# Substitutions in a minibinder against a Bacteroides sigma-70 factor

Our target was the RNA polymerase sigma-70 factor from Bacteroides.

Target sequence: MADKELILGLRQGDTKAFTVLYRKYWAKVYNFSRVYLSSVDDAEDVVQAVFLKLWESREFIRENDKLDSFLFIITRNLIFNQFRRSFNENAYRETVLSVIDSHLTNDVEEQIFVTDLKAYVDLLIKELSPRQQEIYRLSRMEYLTYREIAVRLSISEKTVERHINDALKILRKNLLIYSIFLSI

Starting binder: MEELFERLERALGLPIEEIIEEFNDAFMEAEMELFMAEPSEEPSRGRVRLFRVFRRFVRHIIRRLRR

Folding the sequences together gives this model.
């Protein structure tokens, strides 16, 4: 059945049309979600959320719209939202090393890529101010708590928190796609 | 420290944000192609495909810095 006919039924609130669309597209949503999500349950939750959003948004879908493109955007945005709040520099480094390890053998080409990737990560960190870099290093490499950093640098804990949040904001802004691929 | 960003911008003739946006567009296009392809029971295949796109971008950027 053509998507145009299914979209028309969906817009009219026809649950049969919705069921046909679910059966047609659920595997695409699931398989794409599994690219990012290691948990079967998490990927199934994304499928449910995607199709709930499709149903809730049914009146805004035009009959000539490409439904698979619409579903792709919904799916990607739901996965993005899960990762945006959990970006962590130490997890970022560990994730990068894990990706490298999963693809590494003793291939010389892969060893060159590891060097280039480390340089690229360092590039991202260099956008921070010298003060932000210092606070970030104390937190992520010496594993000091915000309170311990505040004591060491003779500043308030709230000032430490603000600098860390500003640093994370800069990293996320410049590497949204990168952080999604490499984060939890 | 900020020298890496300045060198990259000179080598490519673009601000770093525009370079990252160009990569994001190419990566999203690869994601869309993966989404629209016939479903596979091996999600690791999709991760490898997306990783190759990312690796190509990193290699391209770093190679420009070494010129």
């Amino acid at each position: 059945m053509a998507d145009k006919e299914l979209i028309l039924g969906l817009r009219q609130g026809d649950t049969k049309a919705f069921t046909v669309l679910y059966r047609k597209y659920w595997a695409k949503v699931y398989n794409f979600s599994r690219v990012y999500l290691s948990s079967v349950d998490d990927a199934e939750d994304v499928v449910q959320a995607v199709f709930l959003k499709l149903w809730e948004s049914r009146e805004f879908i035009r009959e000539n719209d490409k439904l698979d493109s619409f579903l792709f955007i919904i799916t990607r945005n739901l996965i993005f939202n899960q990762f945006r709040r959990s970006f962590n520099e130490n997890a970022y480094r560990e994730t990068v090393l894990s990706v490298i390890d999963s693809h590494l053998t003793n291939d010389v080409e892969e060893q060159i890529f590891v060097t280039d990737l480390k340089a690229y990560v360092d590039l991202l960190i260099k956008e921070l101010s010298p003060r932000q870099q210092e606070i970030y290093r104390l937190s992520r490499m010496e594993y000091l708590t915000y309170r311990e950093i505040a004591v060491r640098l003779s500043i308030s804990e709230k000032t430490v928190e603000r600098h860390i949040n500003d640093a994370l904001k800069i990293l996320r802004k410049n590497l949204l796609i990168y952080s999604i691929f490499l984060s939890i | 420290m900020e020298e890496l960003f300045e060198r990259l911008e000179r080598a490519l003739g673009l601000p770093i944000e525009e370079i990252i946006e160009e990569f994001n567009d190419a990566f999203m296009e690869a994601e869309m192609e993966l989404f629209m392809a016939e479903p596979s029971e091996e999600p690791s295949r999709g991760r490898v495909r997306l990783f190759r796109v990312f690796r190509r971008f990193v290699r391209h950027i770093i190679r420009r810095l070494r010129r």

All the structures and binding outcomes here were computed, and none was measured.

## Trial 1: E38D + F51H + F57L

For the E38D + F51H + F57L variant, predicted affinity improved. On the binder's third helix, H51 kept the old phenylalanine's contact with target F181 but let go of V99 and F113, while L57 lost target Y120. In a binder loop, D38 just grazed target N31. Elsewhere, binder N24 gained a hydrogen bond to target N174. We could not apportion the credit, and all three substitutions entered the baseline, our best design so far.

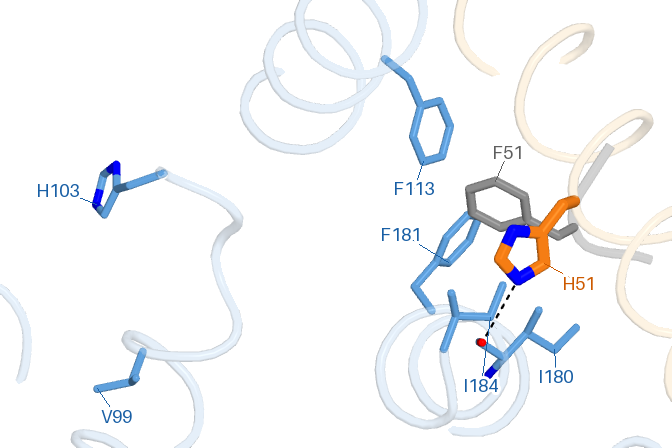
F51H near target V99, F113 and F181, with the old side chain gray, the new one orange and target residues blue. Here and below, any dashes link polar atoms that lie close in one sampled model; the text follows the consensus of the predictions, so the two can differ.

## Trial 2: F23W + E42M + R55K

F23W + E42M + R55K greatly weakened predicted binding. Binder F23 had rested against target Y120 and R55 against target F113, while E42, in a loop, had no lasting partner. The variant could not be placed reliably, so the cause stayed unclear, and we kept the baseline.

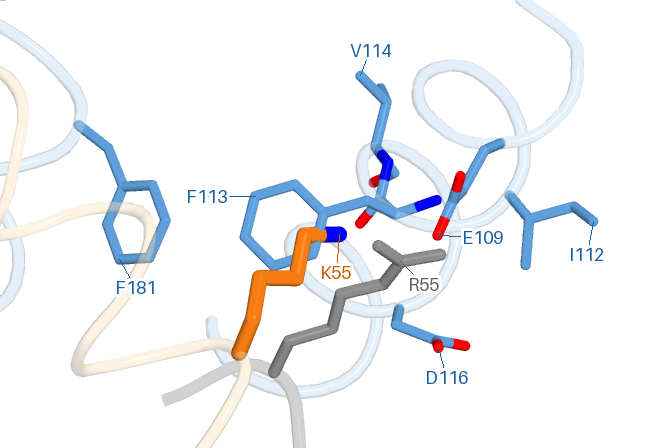
R55K laid onto the earlier pose, near target E109, F113 and D116.

## Trial 3: I16L

Under I16L, predicted binding was essentially unaffected. On the binder's second helix, isoleucine had packed against target L123, whereas leucine only brushed target E127. That packing apparently mattered little at this stage, and I16 stayed.

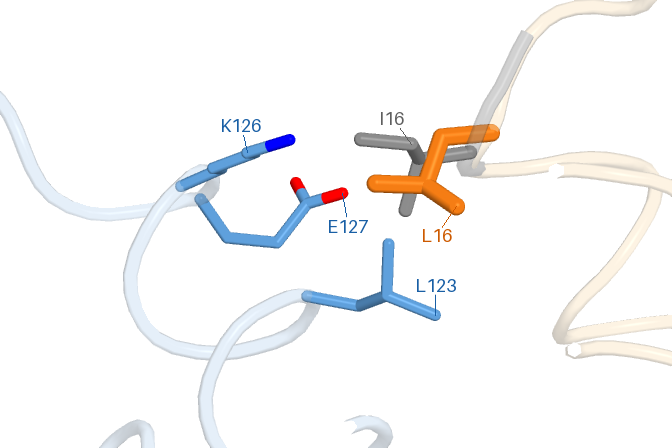
I16L beside target L123, K126 and E127.

## Trial 4: E31D + M32S + R55K

E31D + M32S + R55K sharply weakened predicted binding and was dropped. No reliable pose emerged. Binder E31 had made a salt bridge to target R76 and a hydrogen bond to Y36, and binder M32 had covered target S69 and F72. Shorter side chains may have fallen short of those partners, but R55K, shared with trial 2, was also a suspect.

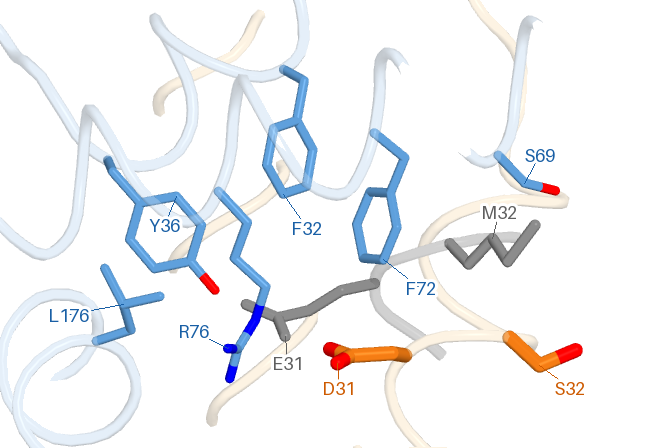
E31D + M32S laid onto the earlier pose, near target Y36, F72 and R76.

## Trial 5: F54E

Judged against the baseline, F54E gave far poorer predicted binding and was rejected. The ring on the binder's third helix had packed against target F113 and L117. Glutamate merely grazed target I100, in a different pose. Burying a charge against that greasy surface was probably too costly.

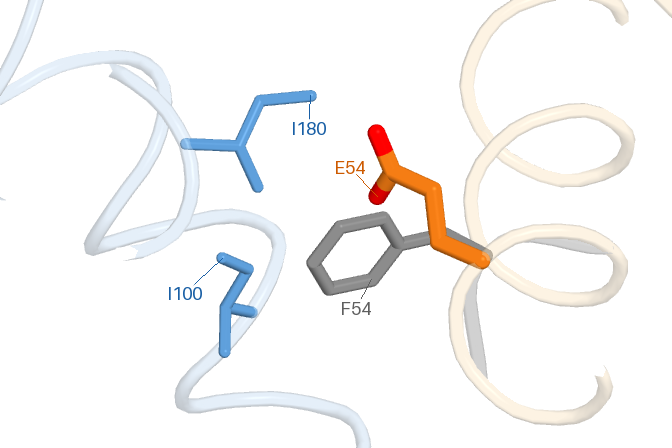
F54E near target I100 and I180, with the old binder laid onto the new pose.

## Trial 6: F27R

Now F27R: predicted affinity fell steeply, and the baseline stood. Phenylalanine on the binder's second helix had leaned on target I177, and with arginine no dependable pose appeared. Again, a hydrophobic contact seemed intolerant of charge.

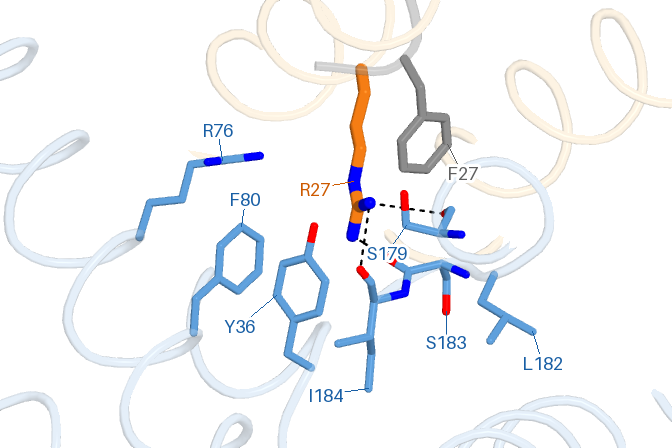
F27R among target Y36, R76, F80 and L182.

## Trial 7: E17I

For the E17I variant, predicted affinity improved. Glutamate on the binder's second helix had scarcely reached target E127, a like charge. In a shifted pose, isoleucine settled against target A167, I170 and L171, and binder I20 and E21 also picked up target I170. Covering this nonpolar patch plausibly outweighed the packing lost elsewhere, and E17I joined the baseline.

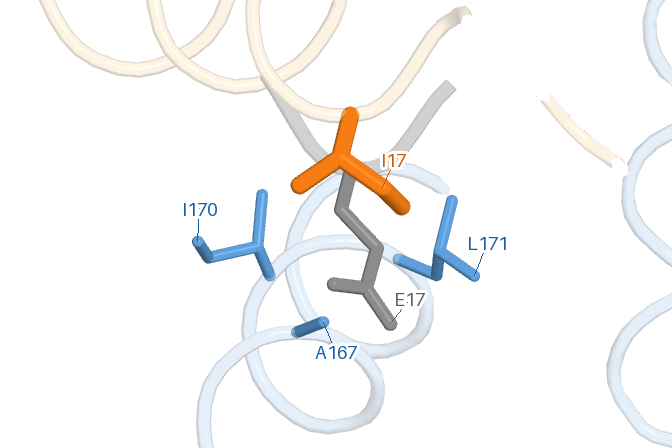
E17I against target A167, I170 and L171, with the old binder laid onto the new pose.

## Trial 8: F54Y

F54Y weakened predicted binding, so F54 stayed. It had been nestled against target L117, I177 and Y178, while tyrosine only skimmed S179. The pose shifted, pulling binder I17 off target A167 and L171. Even an added hydroxyl seemed a poor fit here.

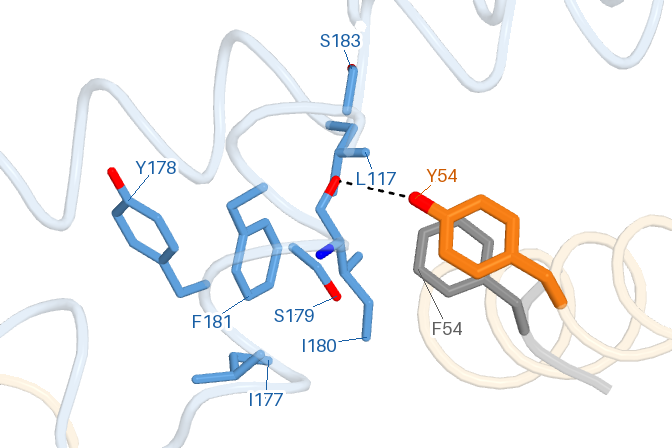
F54Y among target L117, I177, Y178 and S179.

## Trial 9: I20A

Under I20A, predicted binding was better, and this became the baseline. Alanine on the binder's second helix kept contact with target N174 and gave up I170. Meanwhile, binder L12 gained a backbone hydrogen bond to target Y136, and binder F23 reached target I177. Why would less side chain help? Perhaps it let the helix seat more comfortably.

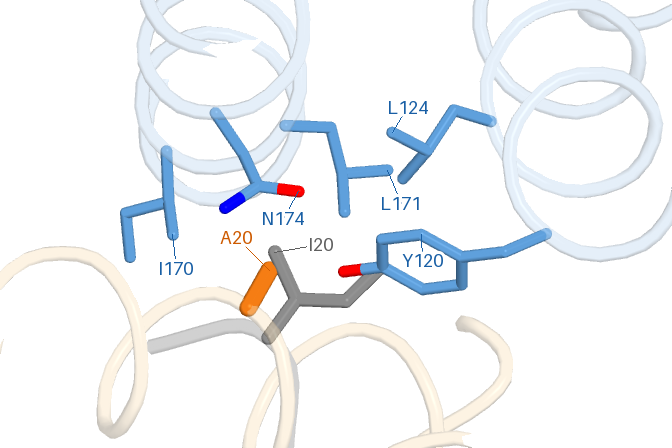
I20A near target I170, L171 and N174.

## Trial 10: I17Q + M32F + R64N

I17Q + M32F + R64N greatly weakened predicted binding and was discarded. In a different pose, binder Q17 left the target's A167, I170 and L171 patch and only grazed S183. Binder F32 kept target F72 and added S69, while position 64 had no steady partner either way. Making position 17 polar was the likeliest cause, though it was not isolated.

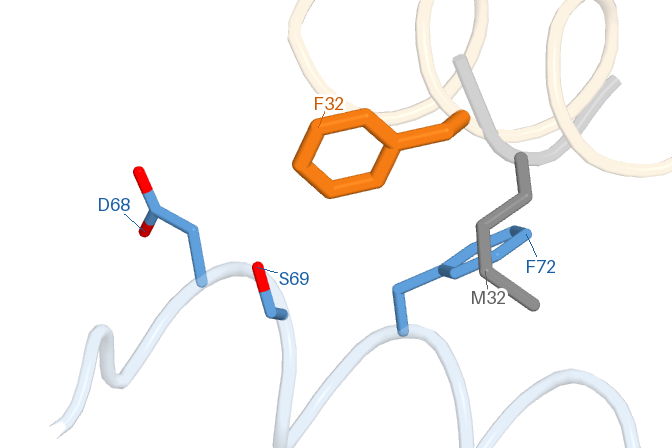
M32F near target D68, S69 and F72, with the old binder laid onto the new pose.

## Trial 11: F54N

Against the baseline, F54N gave much poorer predicted binding, and we set it aside. Binder F54 now lay against target Y178 and F181, whereas asparagine found no stable contact and the pose changed. So polarity without charge also seemed to suit this site badly.

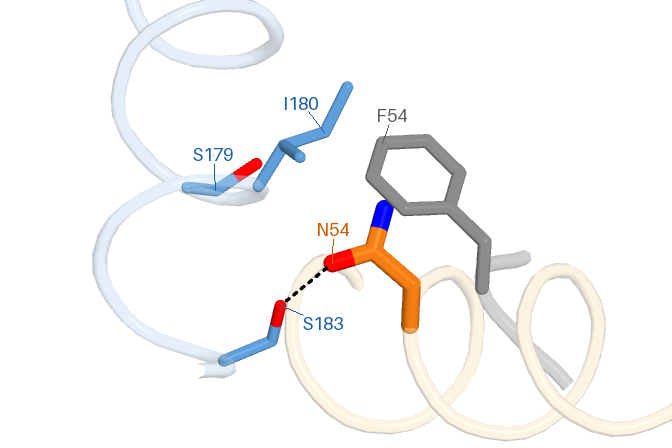
F54N near target S179, I180 and S183, with the old binder laid onto the new pose.

## Trial 12: A20K

Next, A20K: predicted affinity dropped sharply, and A20 stayed. Lysine lost alanine's contact with target N174 and found no replacement. As the pose shifted, the binder's first helix lost its packing on target R152 and its hydrogen bonds to Y136. Together with I20A, this suggested that space here was tight.

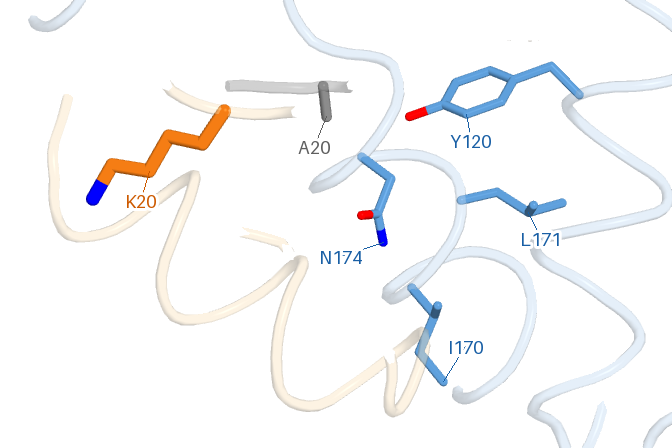
A20K near target Y120, I170 and N174.

## Trial 13: L8V + M28E + P39G

For the L8V + M28E + P39G variant, predicted affinity declined steeply, leaving the baseline in place. Binder E28 kept methionine's packing on target F72 and R76 and added a salt bridge to R76. But binder V8 lost target I149, and loop residue G39 lost proline's packing on target A27 and K28 and its backbone hydrogen bond to N31. The pose shifted, and the losses apparently outweighed the new ion pair.

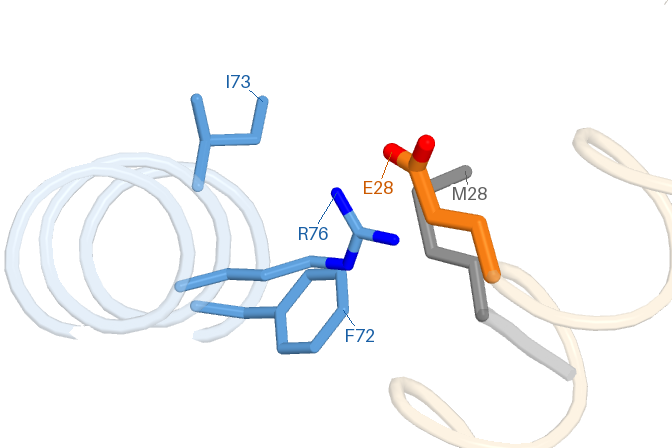
M28E beside target F72, I73 and R76.

## Trial 14: I16F + I17Q + I62V

I16F + I17Q + I62V severely weakened predicted binding and was not kept. In a shifted pose, binder F16 held target L124 but lost L123, and binder V62 moved from target D116 to A119 and Y120. Binder Q17 again abandoned its nonpolar patch, which strengthened our suspicion of I17Q without proving it.

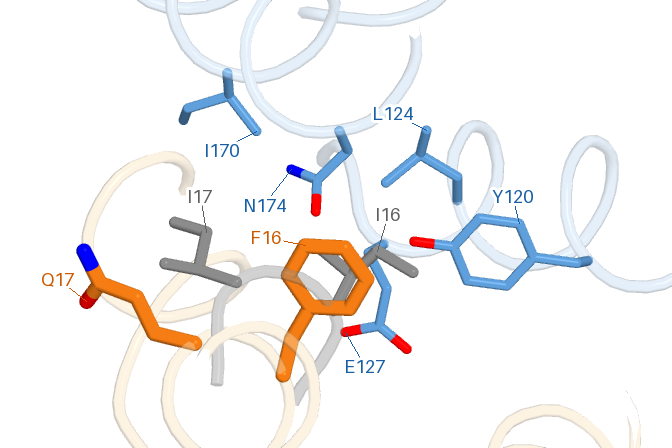
I16F + I17Q near target L124, E127 and I170, with the old binder laid onto the new pose.

## Trial 15: F54Y

Under F54Y, now on the baseline carrying A20, predicted binding was again worse, and F54 remained. Tyrosine kept target Y178 and traded F181 for I177, while binder I16 lost target L123. Keeping a ring probably explained why tyrosine cost less than glutamate or asparagine.

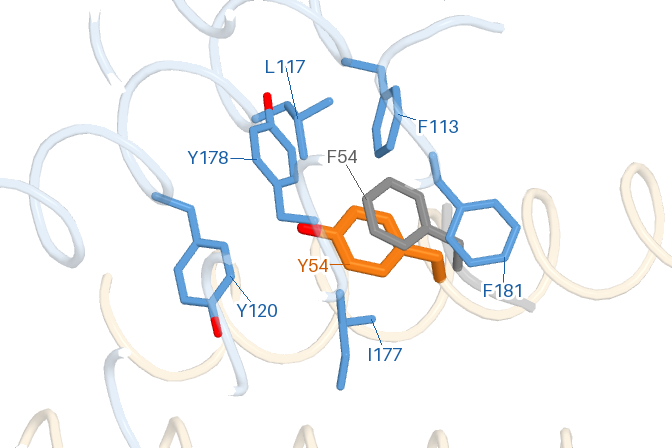
F54Y among target I177, Y178 and F181.

## Trial 16: M32F + I61V + I62V

M32F + I61V + I62V had little effect on predicted binding and was not adopted. Binder F32 added target S69 to its F72 contact, and the smaller valines on the third helix still reached target Y120 and D116, respectively. The hydrogen bonds from binder A11 and L12 to target Y136 disappeared, so they seemed dispensable here.

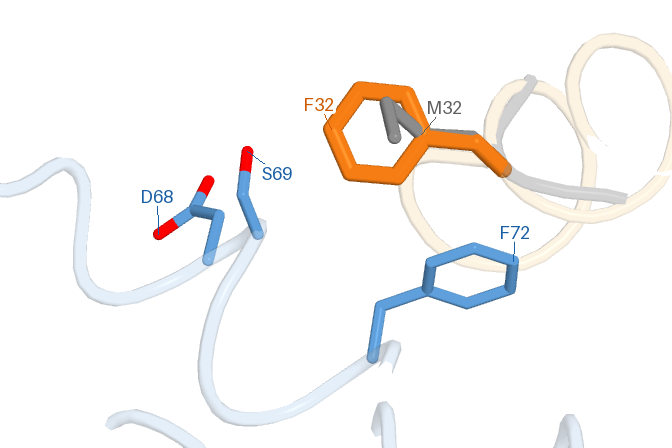
M32F beside target D68, S69 and F72.

## Trial 17: M1K + A37D + R55M

Compared with the baseline, M1K + A37D + R55M gave greatly diminished predicted binding and was rejected. The pose changed. Binder M55 still touched target E110 and F113 but could not form arginine's salt bridge to E110. Binder D37 lost alanine's light touch on target K28, and position 1 remained unengaged. The lost bridge was a plausible cause, though untested alone.

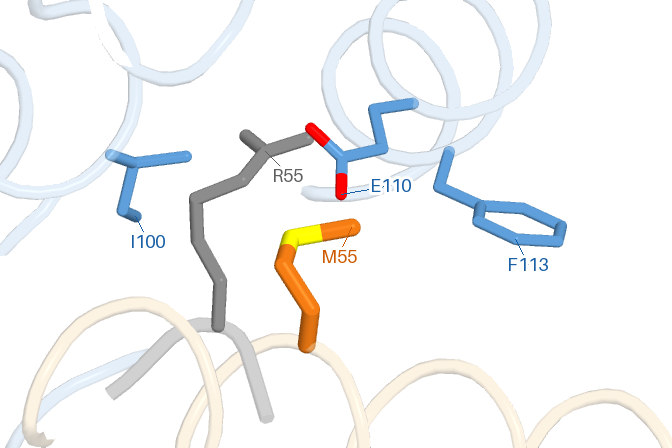
R55M near target I100, E110 and F113.

## Trial 18: M32F

Now M32F alone: predicted affinity was about the same, and M32 stayed. Phenylalanine covered target F72, as methionine had, and also reached S69. Either large hydrophobic residue seemed adequate, which pointed toward the other substitutions for the drop in trial 10.

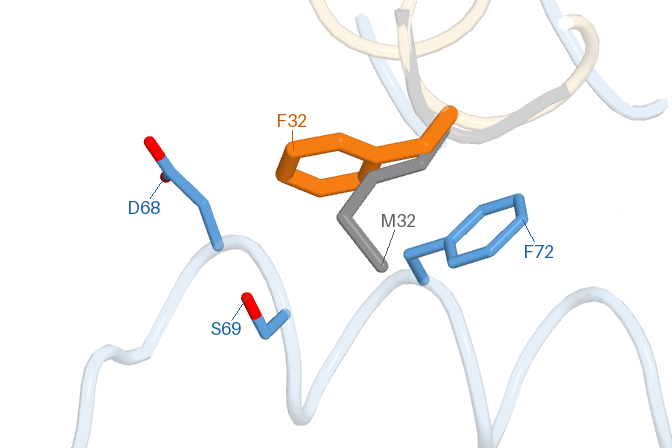
M32F against target S69 and F72, with D68 nearby.

## What the predictions favored

The best design came from trial 9 and carried E17I + I20A + E38D + F51H + F57L. Its modelled interface was confident, and its predicted binding was far better than at the start.

Final binder: MEELFERLERALGLPIIEIAEEFNDAFMEAEMELFMADPSEEPSRGRVRLHRVFRRLVRHIIRRLRR

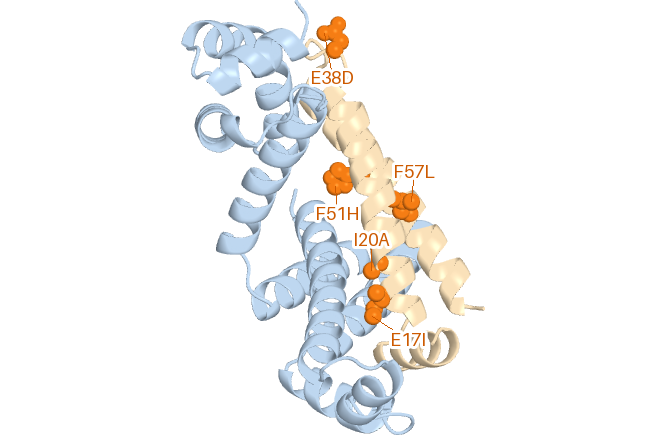
The whole final complex, with the target pale blue, the binder pale orange and side chains that differ from the start as orange spheres.

So what did this target want? The predictions most clearly favored hydrophobic side chains on its nonpolar patches: isoleucine at binder 17 against target A167, I170 and L171, and phenylalanines at binder 27 and 54 against target I177, Y178 and F181. At binder 20, facing target N174, they favored a small alanine. At binder 32, methionine and phenylalanine served equally against target F72.

The model also rested on binder F35, packed among target K28, V29, F32, L71 and F72, and on salt bridges from binder E31 to target R76 and binder R55 to target E110. None was tested alone, but every variant that changed E31 or R55 fared far worse.

Above all, the predictions argued against arginine at binder 27, lysine at 20, a return to polarity at 17, and any polar group at 54, even the hydroxyl of tyrosine.